A glutamate on a helix of the target, a DUF433 domain-containing protein from an Acidobacteriota bacterium, meets two loops of the starting nanobody at once. CDR1 and CDR2 gather around it, while CDR3 covers a greasier patch nearby. Every structure and every effect on binding described here is computed, not measured.

Target sequence: MTLSDIPGGLQEWFEQTPDVLQGKLRIRGSRISVEQVLELVESGVSPSQIVESFPTINLPAISAVERLAASCGLRMLWFGARLRE

Starting nanobody: DVQLVESGGGLVQPGGSLRLSCAYSGSGSYIQNIDWYRQAPGKERELVAGIYISRRSSADSTNYADSVKGRFTISRDSAKNTVYLQMNSLKPEDTAVYYCNANAVSDKRLYKYWGQGTQVTVSS

Computed backbone of the complex, before any changes:
Amino acid sequence: MTLSDIPGGLQEWFEQTPDVLQGKLRIRGSRISVEQVLELVESGVSPSQIVESFPTINLPAISAVERLAASCGLRMLWFGARLRE
Amino acid sequence: DVQLVESGGGLVQPGGSLRLSCAYSGSGSYIQNIDWYRQAPGKERELVAGIYISRRSSADSTNYADSVKGRFTISRDSAKNTVYLQMNSLKPEDTAVYYCNANAVSDKRLYKYWGQGTQVTVSS
């Protein structure tokens, strides 16, 4: 998934540059990818534990990631999995 | 439990190179990412480089602090369970204790693990 595929209300939470995380979509202002956050959520890790481990992100950013995942219903796979297509 | 063992530190002249190794091991835990941090005397510990190990992707993702981009390279050899930090064009300001850090998931909890640290000294 690329930044241009994201609904406009959510784009401001994310950024994507070729030189960080090999161009993977990430939370803005961080070096933490959307894929990494979703993988933690799928593993059952709570948002508060994620924030404790990654102080450059906050609870609203994780909520934005979850809302992004919900809004991309026809692409419910991890963003990393889409890159392997 | 995850264990991290750093090695490869030492004394090197400015402009020199070193390669740090972080051997990681553990059962029952999924290691999500491994980072290198450093701490110079009188300074706070800072992130140097990180590598994200996706369960869903075959390719690792890397990131670097601005101060080391172009000089340092983080890589992983999954067969050896080792993450490397190749440090080129070393400067005196790179002098620090370098720590390996892992974030790992076990039983729906995220845990941080730290190695013992390895000293890097860049001096003539």

That glutamate is Glu39. All mutations are in the binder, and each variant is compared with the working design, the best so far.

The first variant changes serine 54 to glycine in CDR2 and leucine 110 to arginine in CDR3. The serine hydrogen-bonds to target Glu35, and the leucine rests against target Leu40, Val45 and Ser53. The result is a large predicted loss, with no reliable placement of the binder. A charge in a largely nonpolar patch is a plausible cause, though the mutations are not separated.

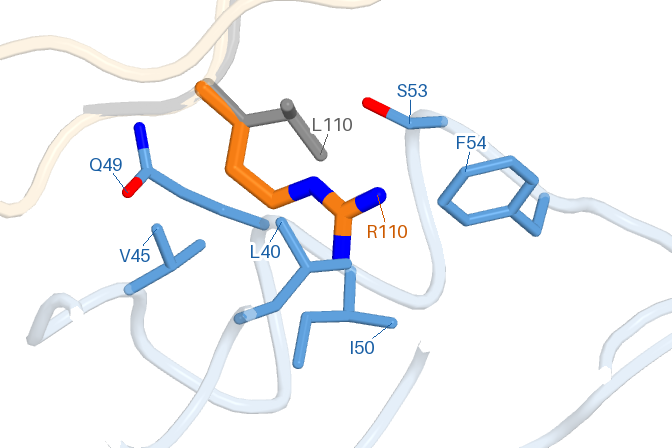
Leucine 110 (gray) to arginine (orange), overlaid on the earlier pose, with target Leu40, Val45 and Ser53 in blue. Here and below, any dashes link polar atoms that lie close in one sampled model; the description keeps to bonds found in a majority of the models.

Next, CDR2 takes arginine 55 to isoleucine, arginine 56 to phenylalanine and serine 58 to glycine. Arg55 contacts target Glu39, Arg56 pairs with target Glu42, and Ser58 has no lasting partner. Predicted binding is essentially unchanged. Ile55 keeps the old contacts, while Phe56 lies against target Glu35, Leu38, Glu39 and Leu77, perhaps offsetting the lost salt bridge.

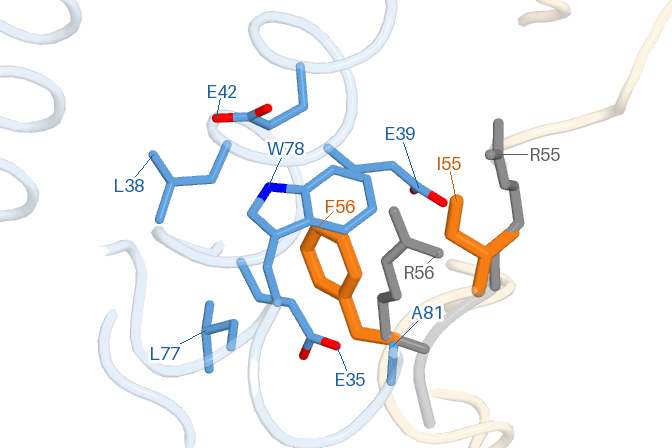
Arginine 55 to isoleucine and arginine 56 to phenylalanine, with target Glu35, Glu39 and Glu42.

Tyrosine 30 to arginine replaces a CDR1 residue that touches and hydrogen-bonds to target Glu39. It brings a predicted gain and enters the working design. Arg30 bonds to target Ser43, and binder Asn33 replaces Gln32 as the partner of target Gln36. A positive charge probably suits this acidic helix, although this model shows no salt bridge from Arg30.

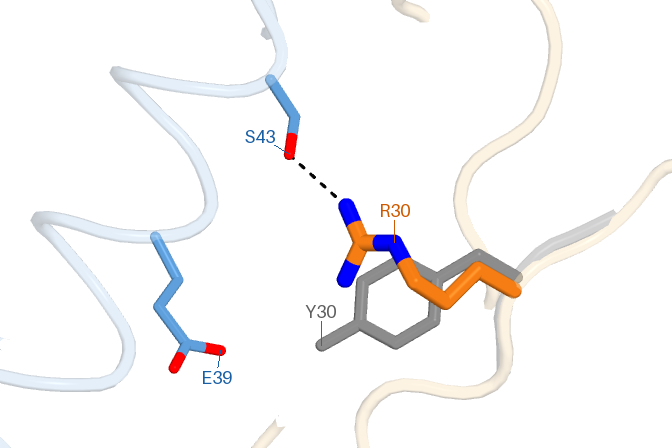
Tyrosine 30 to arginine, beside target Glu39 and Ser43.

Serine 54 to glycine returns, now with arginine 55 to tyrosine. Here the serine bonds to target Glu35 and Glu39, while the arginine only grazes Glu39 and Ser43. The prediction stays level. Gly54 loses those bonds, but Tyr55 binds target Glu35 through its backbone and Arg30 pairs with target Glu39, possibly compensating. This tolerance casts suspicion on Arg110 in the first variant.

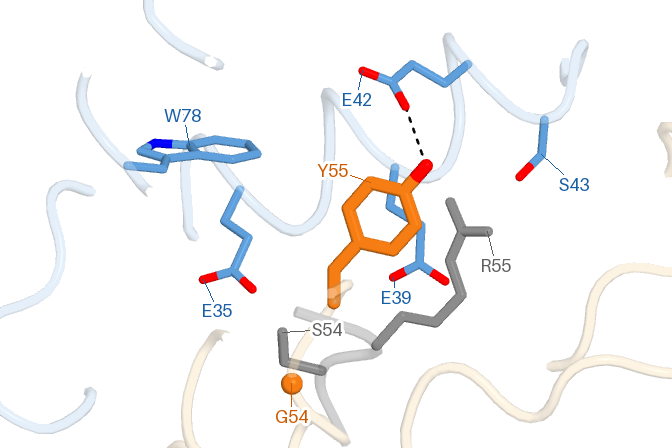
Serine 54 to glycine and arginine 55 to tyrosine, near target Glu35 and Glu39.

Arginine 55 to lysine and lysine 108 to proline alter that same light contact and a CDR3 residue lying on target Gly44. A large predicted loss follows, leaving no trustworthy pose. Since position 55 accepts less conservative changes, proline distorting CDR3 is the likelier explanation.

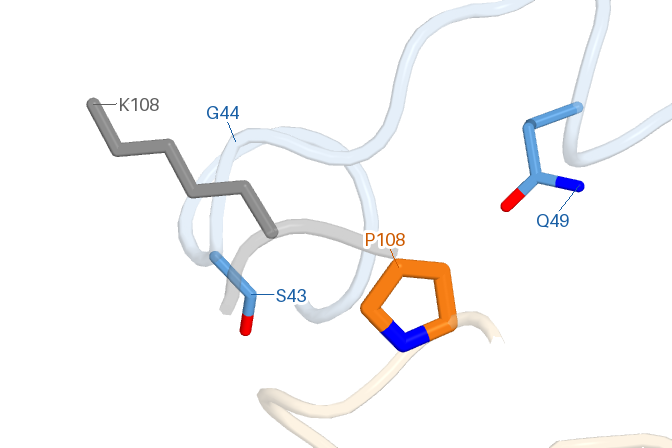
Lysine 108 to proline, overlaid on the earlier pose, with target Ser43, Gly44 and Gln49.

Another variant combines tyrosine 52 to arginine with leucine 110 to glutamine. The CDR2 tyrosine covers target Glu35 and Gln36 and bonds to Glu39; the leucine touches target Leu40, Ser53 and Phe54. The predicted loss is large, and the binding geometry is uncertain. Both mutations put flexible polar groups where packing surfaces were, so either could be responsible.

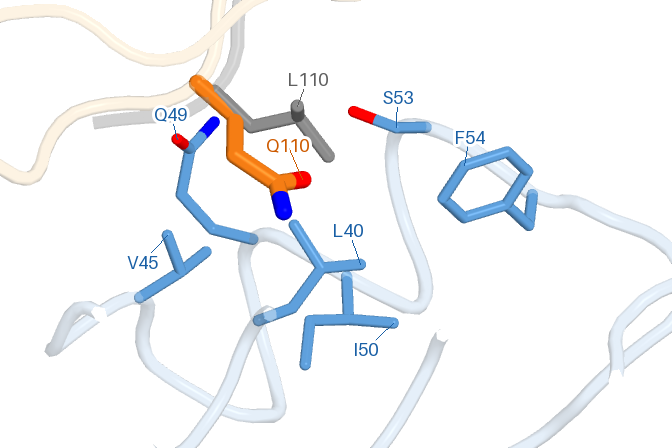
Leucine 110 to glutamine, overlaid on the earlier pose, with target Leu40, Ser53 and Phe54.

Arginine 56 to valine, asparagine 103 to glutamate and lysine 108 to asparagine come together. The old residues meet target Glu42, Phe54 and Gly44, respectively. This gives a predicted loss. Both CDR3 positions keep their partners, but Val56 gives up the salt bridge and merely brushes target Glu35 and Glu39. Sparse packing and a more negative binder facing an acidic helix may both contribute.

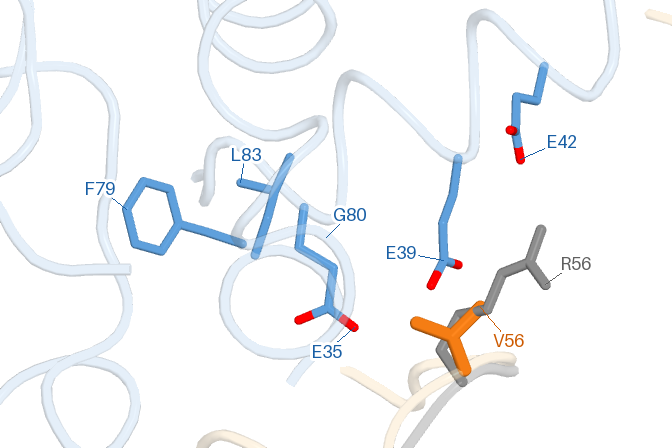
Arginine 56 to valine, with target Glu35, Glu39 and Glu42.

On its own, arginine 55 to phenylalanine replaces the residue skimming target Glu39 and Ser43. Predicted binding holds steady, and the working design keeps arginine. Phe55 leans on Glu39 and bonds to it through the backbone, an interaction that needs no particular side chain.

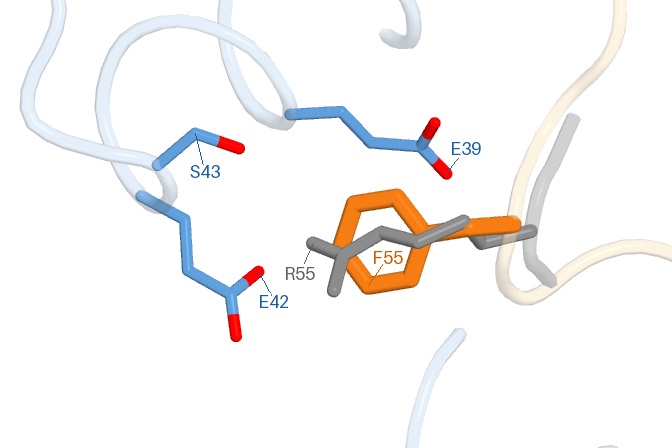
Arginine 55 to phenylalanine, near target Glu39, Glu42 and Ser43.

The next variant carries arginine 56 to tyrosine, valine 105 to isoleucine and serine 106 to arginine. Arg56 pairs with target Glu42; in CDR3, Val105 touches target Val45 and Ser106 has no stable contact. Together they yield a predicted gain, and all are carried forward. Tyr56 meets target Glu35, Phe79 and Leu83, Ile105 reaches target Glu39, Leu40 and Ser43, and Arg30 forms a salt bridge with Glu39. Broader packing may explain the gain, although Arg106, still without a partner, could help through its charge.

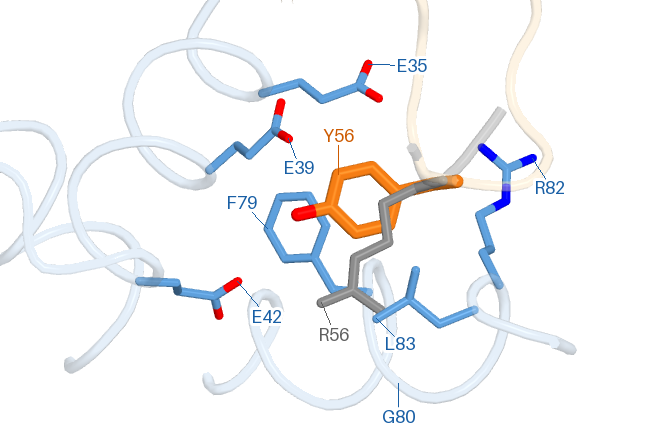
Arginine 56 to tyrosine, with target Glu35, Glu42, Phe79 and Leu83.

Glutamine 32 to asparagine is then paired with arginine 55 to phenylalanine. The CDR1 glutamine bonds to target Gln36 and Glu39 and touches Leu40; the arginine now rests on target Glu39 and Leu83. A predicted gain makes this the working design. Asn32 keeps the same partners, and Phe55 contacts target Glu39 and Arg82. The shorter amide may hold its bonds with less flexibility, but this pair alone cannot assign credit.

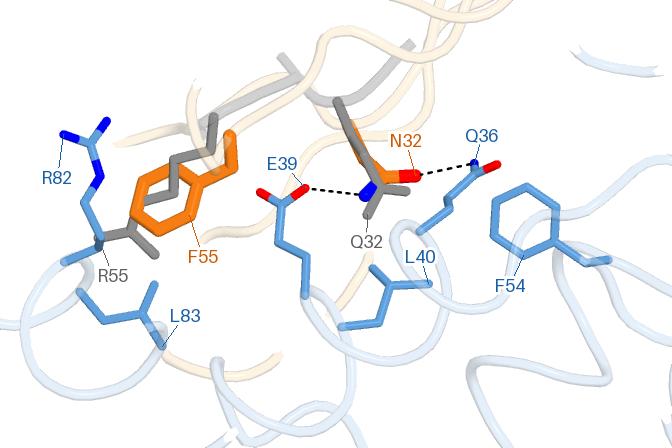
Glutamine 32 to asparagine and arginine 55 to phenylalanine, with target Gln36, Glu39 and Arg82.

Asparagine 32 to alanine changes the residue bonded to target Gln36 and Glu39. The outcome is a large predicted loss. Ala32 scarcely reaches target Leu40, and binder Arg30 loses its salt bridge, suggesting that the amide also organizes its neighbors.

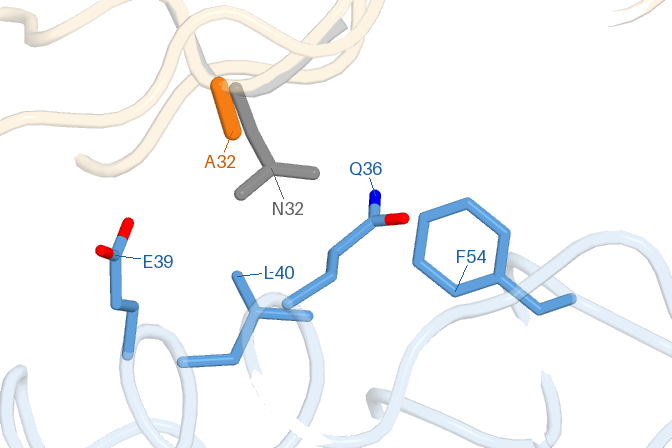
Asparagine 32 to alanine, beside target Gln36, Glu39 and Leu40.

Serine 54 to lysine accompanies isoleucine 105 to serine. Ser54 bonds to target Glu35, while Ile105 spans target Glu39, Leu40, Ser43 and Val45. The pair produces a large predicted loss and no dependable model of the complex. Lysine may be too bulky, serine too small and polar, or both.

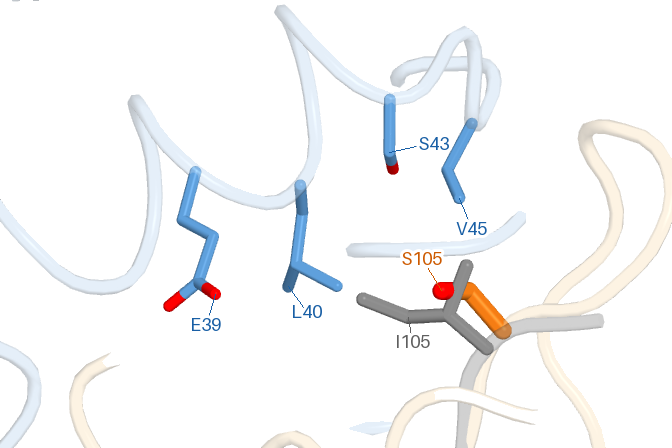
Isoleucine 105 to serine, with target Glu39, Leu40, Ser43 and Val45.

In CDR1, asparagine 33 to glycine replaces a residue resting on target Phe54. This single mutation causes a large predicted loss. Gly33 makes no lasting contact, and the binder also loses Asn32's hydrogen bonds and Arg30's salt bridge. Glycine probably loosens the loop that presents them.

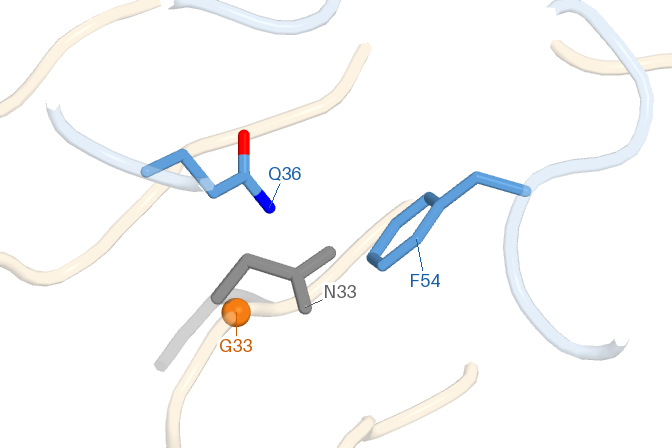
Asparagine 33 to glycine, near target Gln36 and Phe54.

Tyrosine 52 to arginine now appears alone, replacing the ring that lies over target Glu35 and Gln36 and bonds to Glu39. The predicted loss is large. Arg52 forms salt bridges with both glutamates, yet binder Arg30 and Asn32 lose their bonds to Glu39. The new arginine may compete with CDR1, so complementary charge alone appears insufficient.

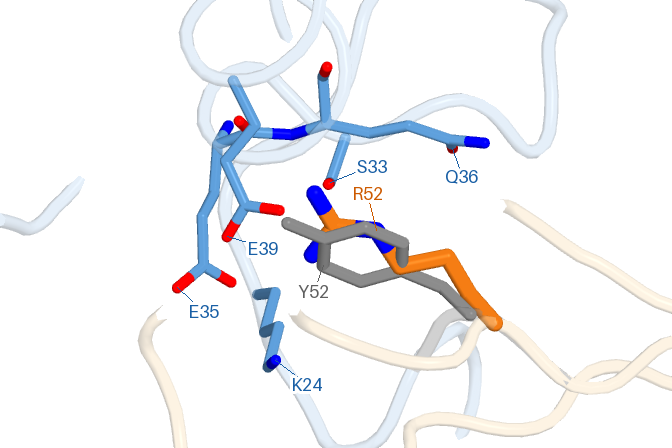
Tyrosine 52 to arginine, with target Glu35, Gln36 and Glu39.

Phenylalanine 55 to arginine puts the starting residue where the ring touches target Glu39 and Arg82. No appreciable change is predicted, and Phe55 stays. Arg55 retains only the Glu39 contact, so the Arg82 contact seems dispensable, and the earlier paired gain most likely comes from Asn32.

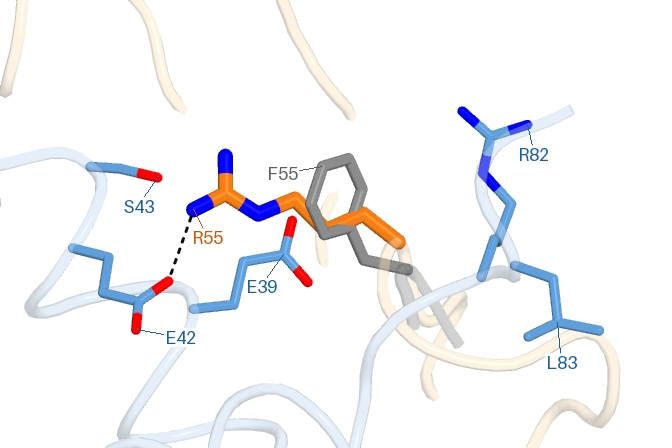
Phenylalanine 55 to arginine, beside target Glu39 and Arg82.

Tyrosine 52 to serine, serine 58 to tyrosine and asparagine 103 to methionine form another variant. Tyr52 contacts target Glu35, Gln36 and Glu39, Ser58 now bonds to target Lys24 and Glu35, and Asn103 touches target Phe54. A large predicted loss results. Ser52 bonds only to Gln36, Tyr58 leans on Glu35, and Met103 covers target Ser53 and Phe54. CDR1 again loses its bonds to Glu39, which points toward the missing Tyr52 without clearing the other mutations.

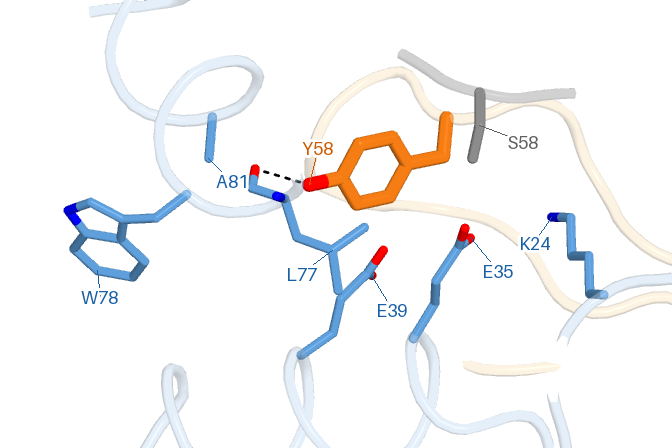
Serine 58 to tyrosine, with target Lys24, Glu35 and Trp78.

The best design overall carries Arg30, Asn32, Phe55, Tyr56, Ile105 and Arg106. It shows a large predicted gain over the start, with a confidently modelled interface.

Final sequence: DVQLVESGGGLVQPGGSLRLSCAYSGSGSRINNIDWYRQAPGKERELVAGIYISFYSSADSTNYADSVKGRFTISRDSAKNTVYLQMNSLKPEDTAVYYCNANAIRDKRLYKYWGQGTQVTVSS

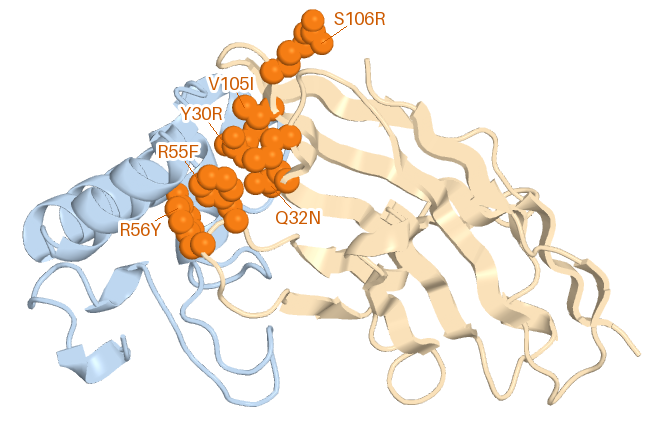
The whole final complex, with the target pale blue, the binder pale orange and the mutated side chains as orange spheres.

The predictions favor a binder that surrounds target Gln36 and Glu39 with well-placed polar groups: arginine at 30, a short amide at 32 and tyrosine at 52, supported by Asn33 against target Phe54. Single mutations back each of these choices. Combined mutations suggest, less firmly, an aromatic residue at 56, a small one at 54, and branched hydrophobic side chains at 105 and 110 over target Leu40. Position 55 accepts several side chains. The framework contacts with target Gln22, Lys24 and Arg31 appear in both the starting and final models but are untested.

The changes to avoid are alanine at 32, glycine at 33 and replacement of Tyr52, even by a residue offering more salt bridges. Polar side chains at 105 or 110, proline at 108 and added negative charge are also suspect, though each appears only alongside other mutations.